Client: The surface our nanobody covers runs along one side of a helix and onto the loops beside it, on the folate-pathway enzyme 2-amino-4-hydroxy-6-hydroxymethyldihydropteridine diphosphokinase from Gammaproteobacteria. Here are the starting sequences.
Target: MTRAYIGIGSNIDKRFHIIKVLEELAQEFEQLQVSPVYQTAAEGFNGEDFYNLVVGLETALSPFEMYSRLREIEASHLRIRMSQNQFISRTLDLDQLMYADRIIAGQHVVLPSPDIVEYAFVLKPLFDIVPDLIHPGLNKSIAQLWQEFDKTELQLQRVELQAT
Starting nanobody: QVQLVESGGGLVQAGGSLRLSCAASGFTGSILRMAWYRQAPGKEREWVAAIYVSTGIKRYADSVKGRFTISRDNAKNTVYLQMNSLKPEDTAVYYCNVLNLSTSGWLEQYWGQGTQVTVSA

A model of the two together, with the target as the first chain:
Amino acid sequence: MTRAYIGIGSNIDKRFHIIKVLEELAQEFEQLQVSPVYQTAAEGFNGEDFYNLVVGLETALSPFEMYSRLREIEASHLRIRMSQNQFISRTLDLDQLMYADRIIAGQHVVLPSPDIVEYAFVLKPLFDIVPDLIHPGLNKSIAQLWQEFDKTELQLQRVELQAT
Amino acid sequence: QVQLVESGGGLVQAGGSLRLSCAASGFTGSILRMAWYRQAPGKEREWVAAIYVSTGIKRYADSVKGRFTISRDNAKNTVYLQMNSLKPEDTAVYYCNVLNLSTSGWLEQYWGQGTQVTVSA
């Protein structure tokens, strides 16, 4: 079993898709640790707000097998509708962020993900659950990466998965 | 202590109805989803229905759509499965399952002990 960290994002039917994927991950993987969830303004024109979080889990899958499995889960979420018959693109994003201390620069698998140091909506949730974890490429803790992150235009709002 | 207590199983003739209940207690944190699974003798456990607590969304396995209805008590933490038009192939032990997010951020699954449903021809 190997420890991996997965970024999760959703901007359509967000609570449903996030809870559904947490259910699916809990059925396949062990020791799931779920970060706080953050709402961010969508990147780009007329974007919908995103919910973003990070999950830590134990896996027996290799990094490429994990990539393939995450793509399958994303595809299945395109077909899950809240009683709606409309086709919805990109209802769920799943990104492999870290896989133990592996460094991979492949066509489909890049680990640690460059997104970790590029986006607050990835780095902040990762910091919340594993501040002492060492980024193997940069040889810095996640806490140090968060300290160094440019926060001048930071717009993250913590949200709860359960709403009244 | 976390407890899931199923009830409402029994023997029924084909075409009949049963209503299962699962009372959930002792959880800390947030229950994300409540579900029913079933296991027939010699077969793997299979998902039957789920209710997603925050949205109220209900989902069903294809084999039970139109016959089974999952619902949740508005007061909280009890889930029901109304089973209509029962068939012999619905014979199984029915299990309640809860997906919980603890206050410490750990995702947890809990299973009940099960209740037997037997549908005679």
């Amino acid at each position: 079993m190997t420890r991996a960290y997965i970024g999760i994002g959703s901007n359509i039917d967000k609570r449903f898709h996030i809870i559904k994927v947490l259910e699916e991950l809990a059925q396949e993987f062990e020791q799931l640790q779920v970060s706080p969830v953050y709402q961010t303004a969508a990147e780009g024109f007329n974007g919908e707000d995103f919910y973003n979080l990070v999950v830590g889990l134990e896996t027996a899958l290799s990094p490429f097998e994990m990539y393939s499995r995450l793509r399958e889960i994303e595809a299945s979420h395109l077909r899950i509708r809240m009683s709606q018959n409309q086709f919805i693109s990109r209802t769920l994003d799943l990104d492999q962020l870290m896989y133990a201390d592996r460094i991979i620069a492949g066509q489909h698998v890049v680990l640690p993900s460059p997104d970790i140091v590029e986006y607050a909506f990835v780095l902040k949730p990762l910091f919340d659950i594993v501040p002492d974890l060492i980024h193997p490429g940069l040889n810095k803790s996640i806490a140090q990466l968060w300290q160094e992150f440019d926060k001048t235009e930071l717009q993250l709002q913590r949200v709860e998965l359960q709403a009244t | 202590q976390v407890q899931l207590v199923e009830s409402g199983g029994g023997l029924v003739q084909a075409g009949g109805s049963l209503r299962l209940s699962c009372a959930a207690s002792g959880f800390t944190g947030s229950i994300l989803r409540m579900a029913w699974y079933r296991q027939a003798p010699g077969k793997e456990r299979e998902w039957v229905a789920a209710i997603y607590v925050s949205t109220g969304i209900k989902r069903y396995a294809d084999s039970v759509k139109g016959r089974f209805t999952i619902s949740r008590d508005n007061a909280k933490n009890t889930v029901y499965l109304q089973m209509n038009s029962l068939k012999p192939e619905d014979t199984a032990v029915y299990y309640c399952n809860v997906l919980n997010l603890s206050t410490s951020g750990w995702l947890e699954q809990y299973w009940g002990q099960g209740t037997q449903v037997t549908v005679s021809a």
What does that surface offer a binder?

Consultant: Numbering each chain sequentially, the target's helix presents greasy F16, I19, L22 and A26 among charged or polar R15, K20, E23 and Q27. Beside it lie the loop Q31 to V34 and the stretch L161 to Q162. In the starting model, binder R33 forms a salt bridge with target E23, and binder Y52 lies across F16, I19, K20 and E23. Binder W106 covers Q31, L32 and Q33, while the backbones of binder G105 and L107 pair with those of target V34 and L32. Keep in mind that the structures are models, and every verdict here comes from computed interface scores, not from measured binding.

Client: The first round is Q109H. Binder Q109 rests on target A26, and its side chain hydrogen-bonds to that residue's backbone. What does histidine do?

Consultant: It is expected to reduce affinity sharply, so the start remains the best design so far. The model gives no reliable placement for H109, so the contacts cannot say why.

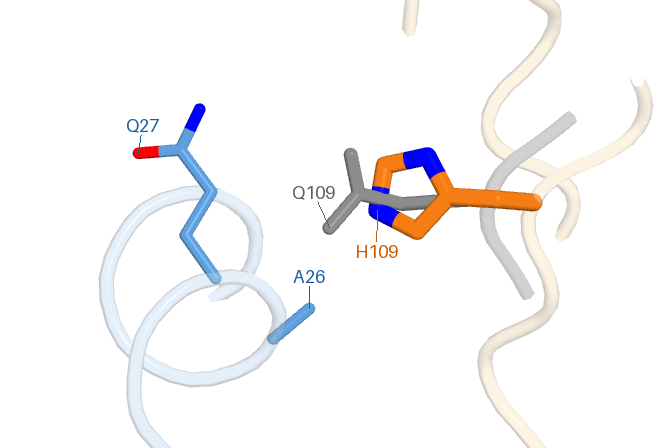
Close-up of Q109H, with the old side chain in gray, the new one in orange and target residues A26 and Q27 in blue. These views use one predicted model apiece and draw its polar contacts as dashes; only those that persist from model to model count as bonds in the text.

Client: Next come R59D/L99K/Q109W together. R59 lies against target F16 and I80, L99 against E23, and Q109 holds A26 as before.

Consultant: A large drop in affinity is expected, and the best design so far stands. No trustworthy binding pose emerges, so the loss can't be assigned to any one mutation. One possible factor is that D59 swaps a positive charge for a negative one.

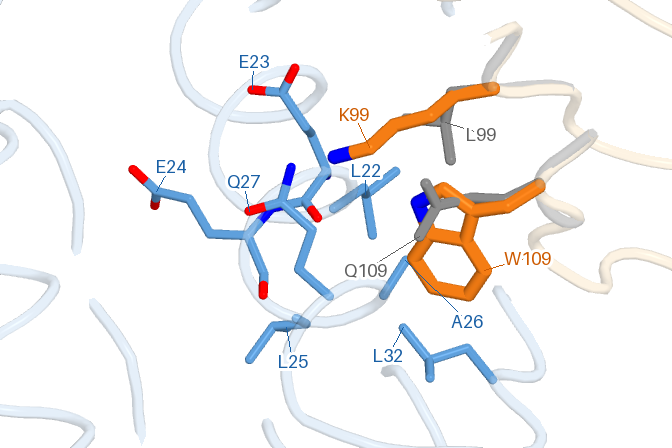
Q109W and L99K laid onto the earlier design's pose, with target residues L22, E23, E24, L25, A26, Q27 and L32.

Client: Now I57T alone. I57 sits against target F16 and M82.

Consultant: Affinity is expected to stay about the same, so the mutation isn't carried forward. T57 still reaches F16 but loses M82. Threonine keeps some nonpolar surface, which may be enough here.

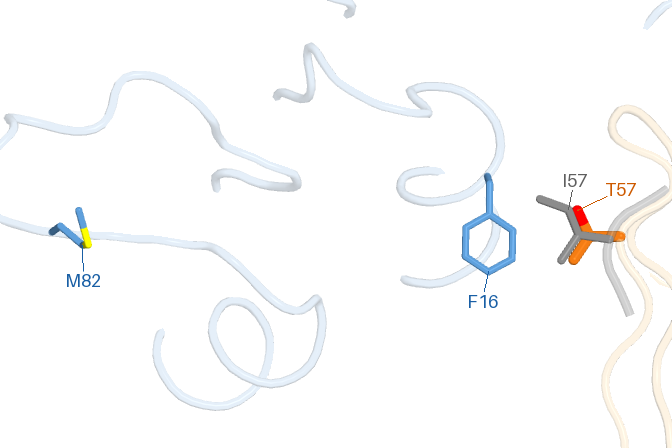
Close-up of I57T beside target residues F16 and M82.

Client: The following round is Y52A/L101D/W106Y. Y52 spans F16, I19, K20 and E23, with a hydrogen bond to E23. L101 touches V34, and W106 covers Q31, L32 and Q33.

Consultant: This trio is expected to reduce affinity by a wide margin, and the best design so far is unchanged. The modelled pose is unreliable, so the shares can't be separated. Alanine does lack the ring and hydroxyl that tyrosine offers, a plausible part of the loss.

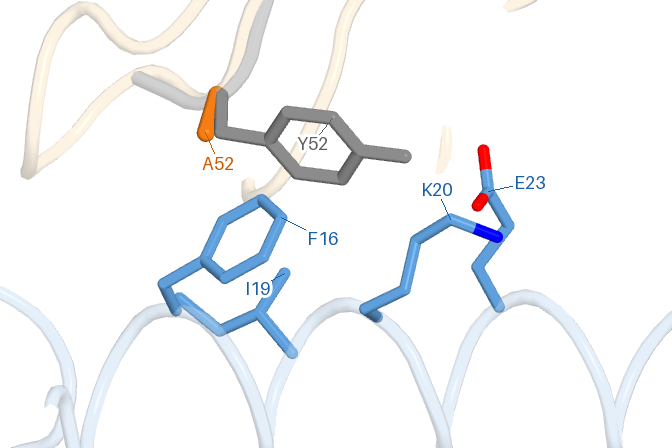
Y52A laid onto the earlier design's pose, with target residues F16, I19, K20 and E23.

Client: What about L32F/I57W/L99I? Binder L32 only grazes target I19, L22 and Q162, I57 meets F16 and M82, and L99 leans on E23.

Consultant: Again, affinity is expected to fall steeply, and nothing is carried forward. F32 settles on I19 and L22, and W57 on R15 and F16, while I99 makes only slight contact with E23, A26 and Q27. Elsewhere W106 gains R3 and L107 gains V34, but Y52 loses F16 and K20, and L101 loses V34. The bulkier rings may push neighbouring contacts aside, though the round can't show which mutation matters.

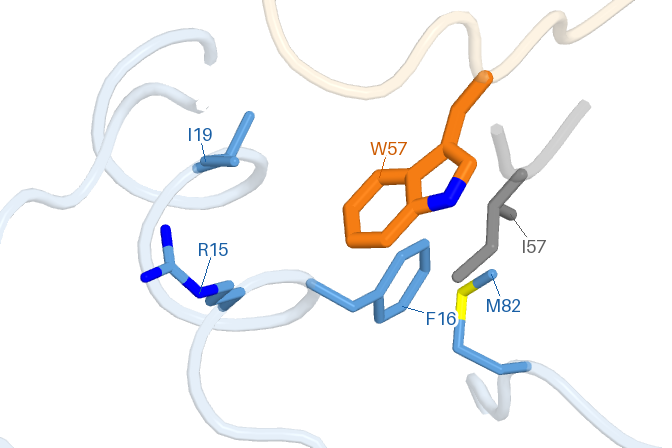
Close-up of I57W with target residues R15, F16, I19 and M82.

Client: T55V is next, by itself. T55 touches target F16.

Consultant: This one is expected to enhance affinity, so T55V is carried forward in the new best design so far. V55 lies against both R15 and F16, although L107 loses its contact with A26. Valine is about threonine's size but less polar, which probably suits the greasy F16.

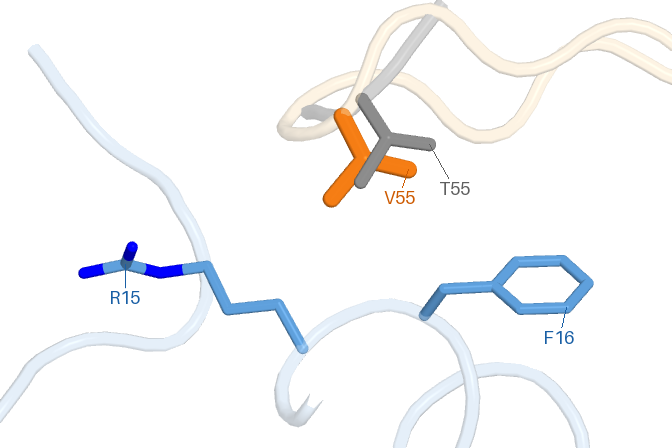
Close-up of T55V beside target residues R15 and F16.

Client: On that design, consider S54N/I57A/W106I. S54 rests on Q162, and its side chain hydrogen-bonds to the backbone of L161. I57 sits on F16, and W106 covers Q31, L32 and Q33.

Consultant: The combination is expected to reduce affinity greatly, leaving T55V in place as the only change kept. N54 retains the L161 bond and touches R15 and Q162, but A57 hardly meets F16 and I106 hardly meets L32. Binder L32 gains I19 and L107 regains A26, yet L107 loses its backbone pairing with target L32. The smaller side chains at 57 and 106 likely cover less of the target, but their effects are mixed here.

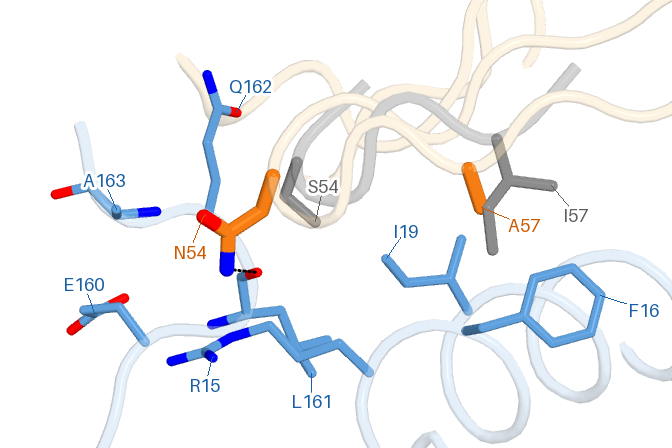
Close-up of S54N and I57A with target residues R15, F16, I19, E160, L161, Q162 and A163.

Client: Then S54F/V55I/W106I. S54 has the same contacts as before, V55 lies on R15 and F16, and W106 on Q31, L32 and Q33.

Consultant: Affinity is expected to suffer badly, and the best design so far holds. F54 keeps Q162 but gives up the side-chain bond to L161, since phenylalanine has no polar group to make it. I55 keeps R15 and F16, I106 retains only Q33, and L107 regains A26. The blame can't be divided among the three.

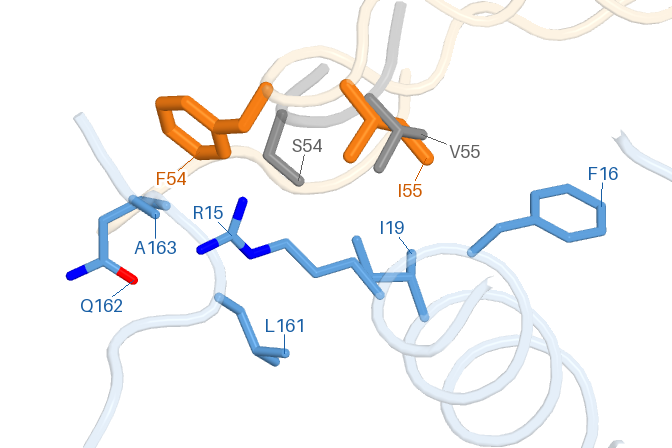
Close-up of S54F and V55I with target residues R15, F16, I19, L161, Q162 and A163.

Client: Let's take W106I alone, then, with W106 lying over target Q31, L32 and Q33.

Consultant: On its own, it is still expected to reduce affinity strongly, so W106 stays. I106 just brushes L32, and L107 loses its backbone pairing with that same target residue. Binder L32 gains I19, which evidently doesn't compensate. The likely reason is size: isoleucine can't cover the loop as tryptophan's broad aromatic surface does.

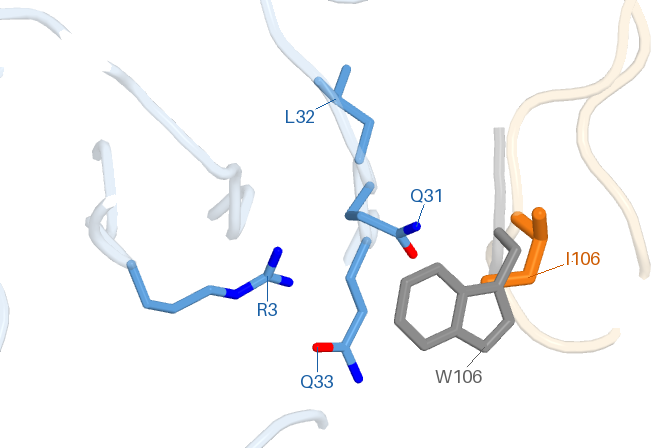
Close-up of W106I with target residues R3, Q31, L32 and Q33.

Client: Q109H returns, now alongside V55. In this model Q109 makes only light contact with A26.

Consultant: A reduction in affinity is expected, and glutamine is kept. H109 makes the same light contact with A26, so the listed contacts don't explain the loss.

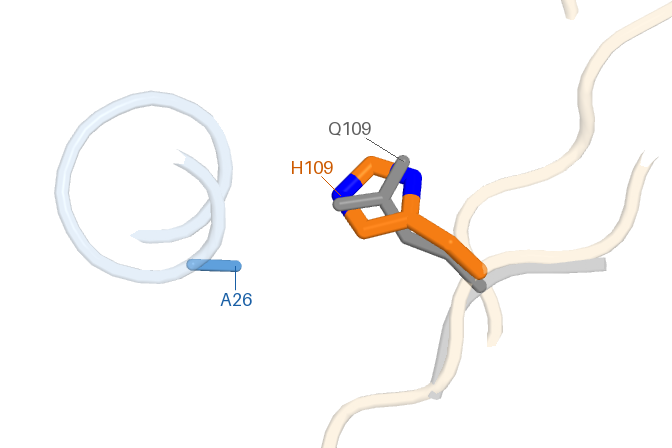
Close-up of Q109H, made on the design with V55, beside target residue A26.

Client: How about R33K/V55L/I57S? R33 rests on E23 and forms the salt bridge, V55 lies on R15 and F16, and I57 on F16.

Consultant: Affinity is expected to drop heavily, with no change to the best design so far. The pose is too uncertain to read new contacts. Lysine keeps the positive charge, so charge loss at 33 isn't the explanation. Serine's small, polar side chain is a poorer match for F16, which may contribute.

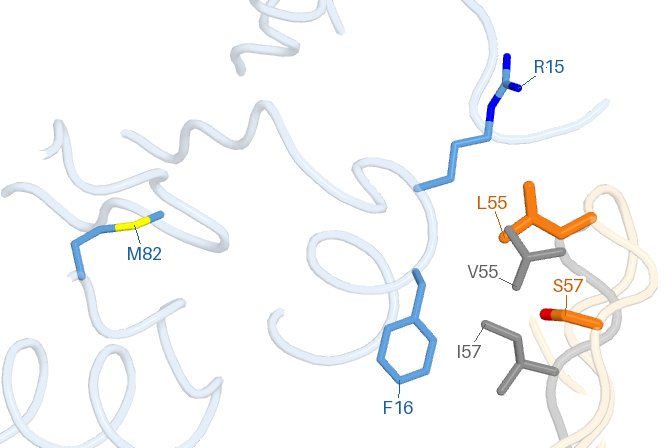
Close-up of V55L and I57S with target residues R15, F16 and M82.

Client: S104D is a single mutation at a position with no lasting contact with the target.

Consultant: It is expected to make little difference to affinity, and S104 is kept. D104 makes no lasting contact either, which fits a side chain whose charge has no close partner.

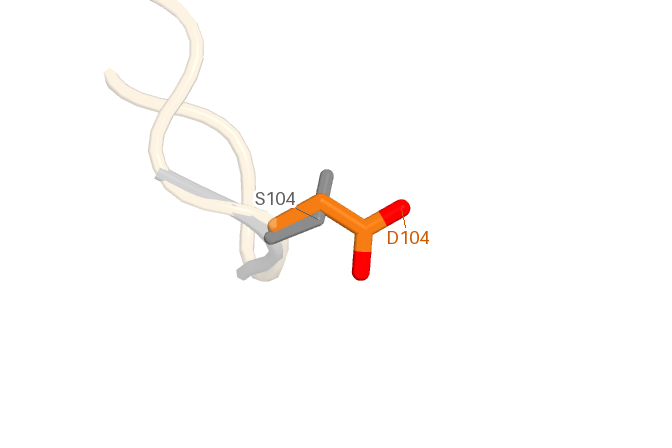
Close-up of S104D, with no target residue close enough to be drawn.

Client: And L32P in the binder? L32 now sits against target L161.

Consultant: The mutation is expected to reduce affinity, so leucine stays. P32 touches I19 in place of L161. Proline is rigid, and it may disturb the loop that carries it.

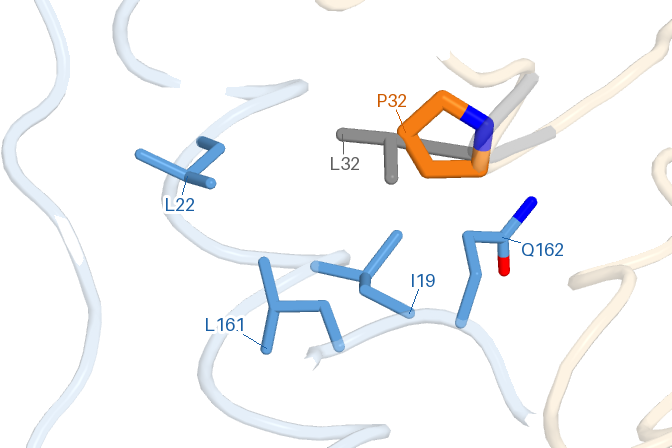
Close-up of L32P with target residues I19, L22, L161 and Q162.

Client: The next round joins L107A/E108R/Q109H. L107 touches target L22 and L32 and pairs with L32 through its backbone. E108 has no lasting contact, and Q109 only grazes A26.

Consultant: Together they are expected to enhance affinity, and all three join T55V in the new best design so far. A107 keeps the backbone pairing and its contact with L32 but gives up L22, which L99 now reaches. R108 still has no lasting contact. H109 lies on E23, A26 and Q27, and its side chain hydrogen-bonds to the backbone of E23. That polar contact may help, but Q109H alone is predicted to hurt, so any benefit seems to depend on its companions.

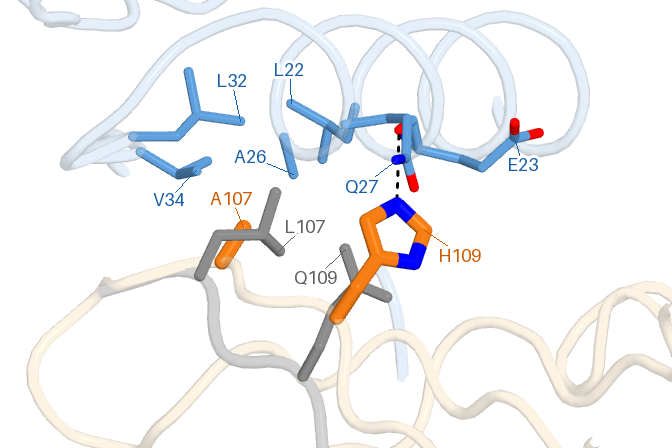
Close-up of L107A and Q109H with target residues L22, E23, A26, Q27, L32 and V34.

Client: From there, R33N/V55L/G105I. R33 has its salt bridge with E23, V55 lies on R15, and G105 pairs with V34 through the backbone.

Consultant: The round is expected to reduce affinity severely, and the best design so far is retained. N33 keeps a hydrogen bond to E23, but being uncharged it can't form the salt bridge, a likely part of the loss. L55 reaches R15 and F16, and I105 touches Q33 while keeping the V34 pairing. S54 gains a hydrogen bond to Q162, and R59 meets F16 but comes near the like-charged K20.

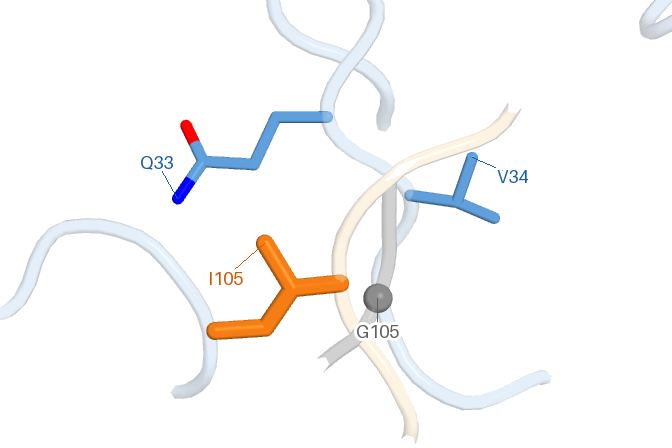
Close-up of G105I with target residues Q33 and V34.

Client: Now S30D/R59L/L101Y. S30 rests on target Q162, R59 lightly on F16, and L101 on V34.

Consultant: Here too affinity is expected to fall by a large amount, and none of the three is adopted. With no dependable pose, the contacts leave the cause open.

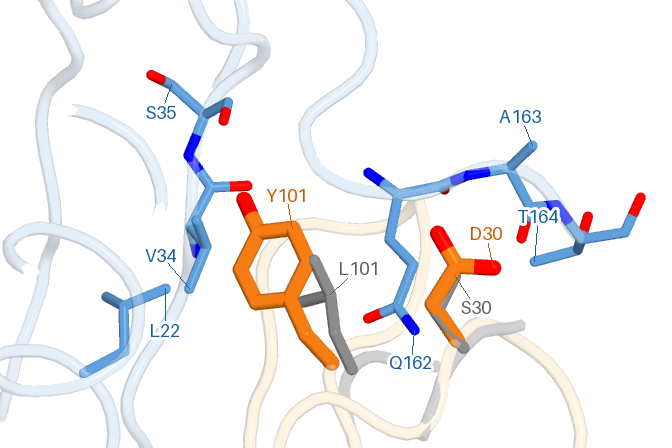
L101Y and S30D laid onto the earlier design's pose, with target residues L22, V34, S35, Q162, A163 and T164.

Client: So which design comes out on top?

Consultant: The start with T55V/L107A/E108R/Q109H, which is expected to enhance affinity greatly over the starting nanobody.
Final design: QVQLVESGGGLVQAGGSLRLSCAASGFTGSILRMAWYRQAPGKEREWVAAIYVSVGIKRYADSVKGRFTISRDNAKNTVYLQMNSLKPEDTAVYYCNVLNLSTSGWARHYWGQGTQVTVSA

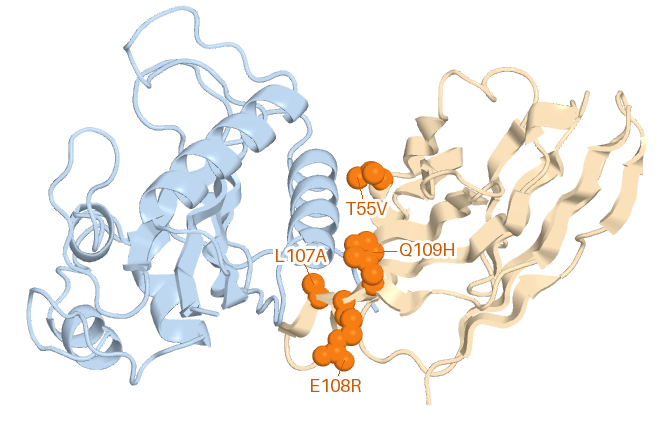
The whole final complex, with the target in pale blue, the binder in pale orange and the side chains that differ from the start as orange spheres.

Client: What does this target want from a binder?

Consultant: The predictions favor a broad aromatic at 106 over the Q31 to Q33 loop; W106I alone is costly. At 55 they favor a compact, nonpolar valine against R15 and F16, while isoleucine and leucine appear only in losing combinations. Leucine at 32 is preferred to proline.

Arginine at 33 pairs with E23, and tyrosine at 52 spans the helix. Their replacements do poorly, but always in company, so keeping them is sensible rather than proven. The same caution covers small, polar S30 and S54 near Q162, leucines 99 and 101, and G105, whose backbone pairs with V34.

Position 57 needs some contact with F16: isoleucine and threonine score alike, while alanine, serine and tryptophan appear only in losing groups. Histidine at 109 is favored only with A107 and R108, so avoid it alone. Position 104 looks indifferent. Above all, avoid trimming the large side chain at 106, and be wary of losing the positive charge facing E23.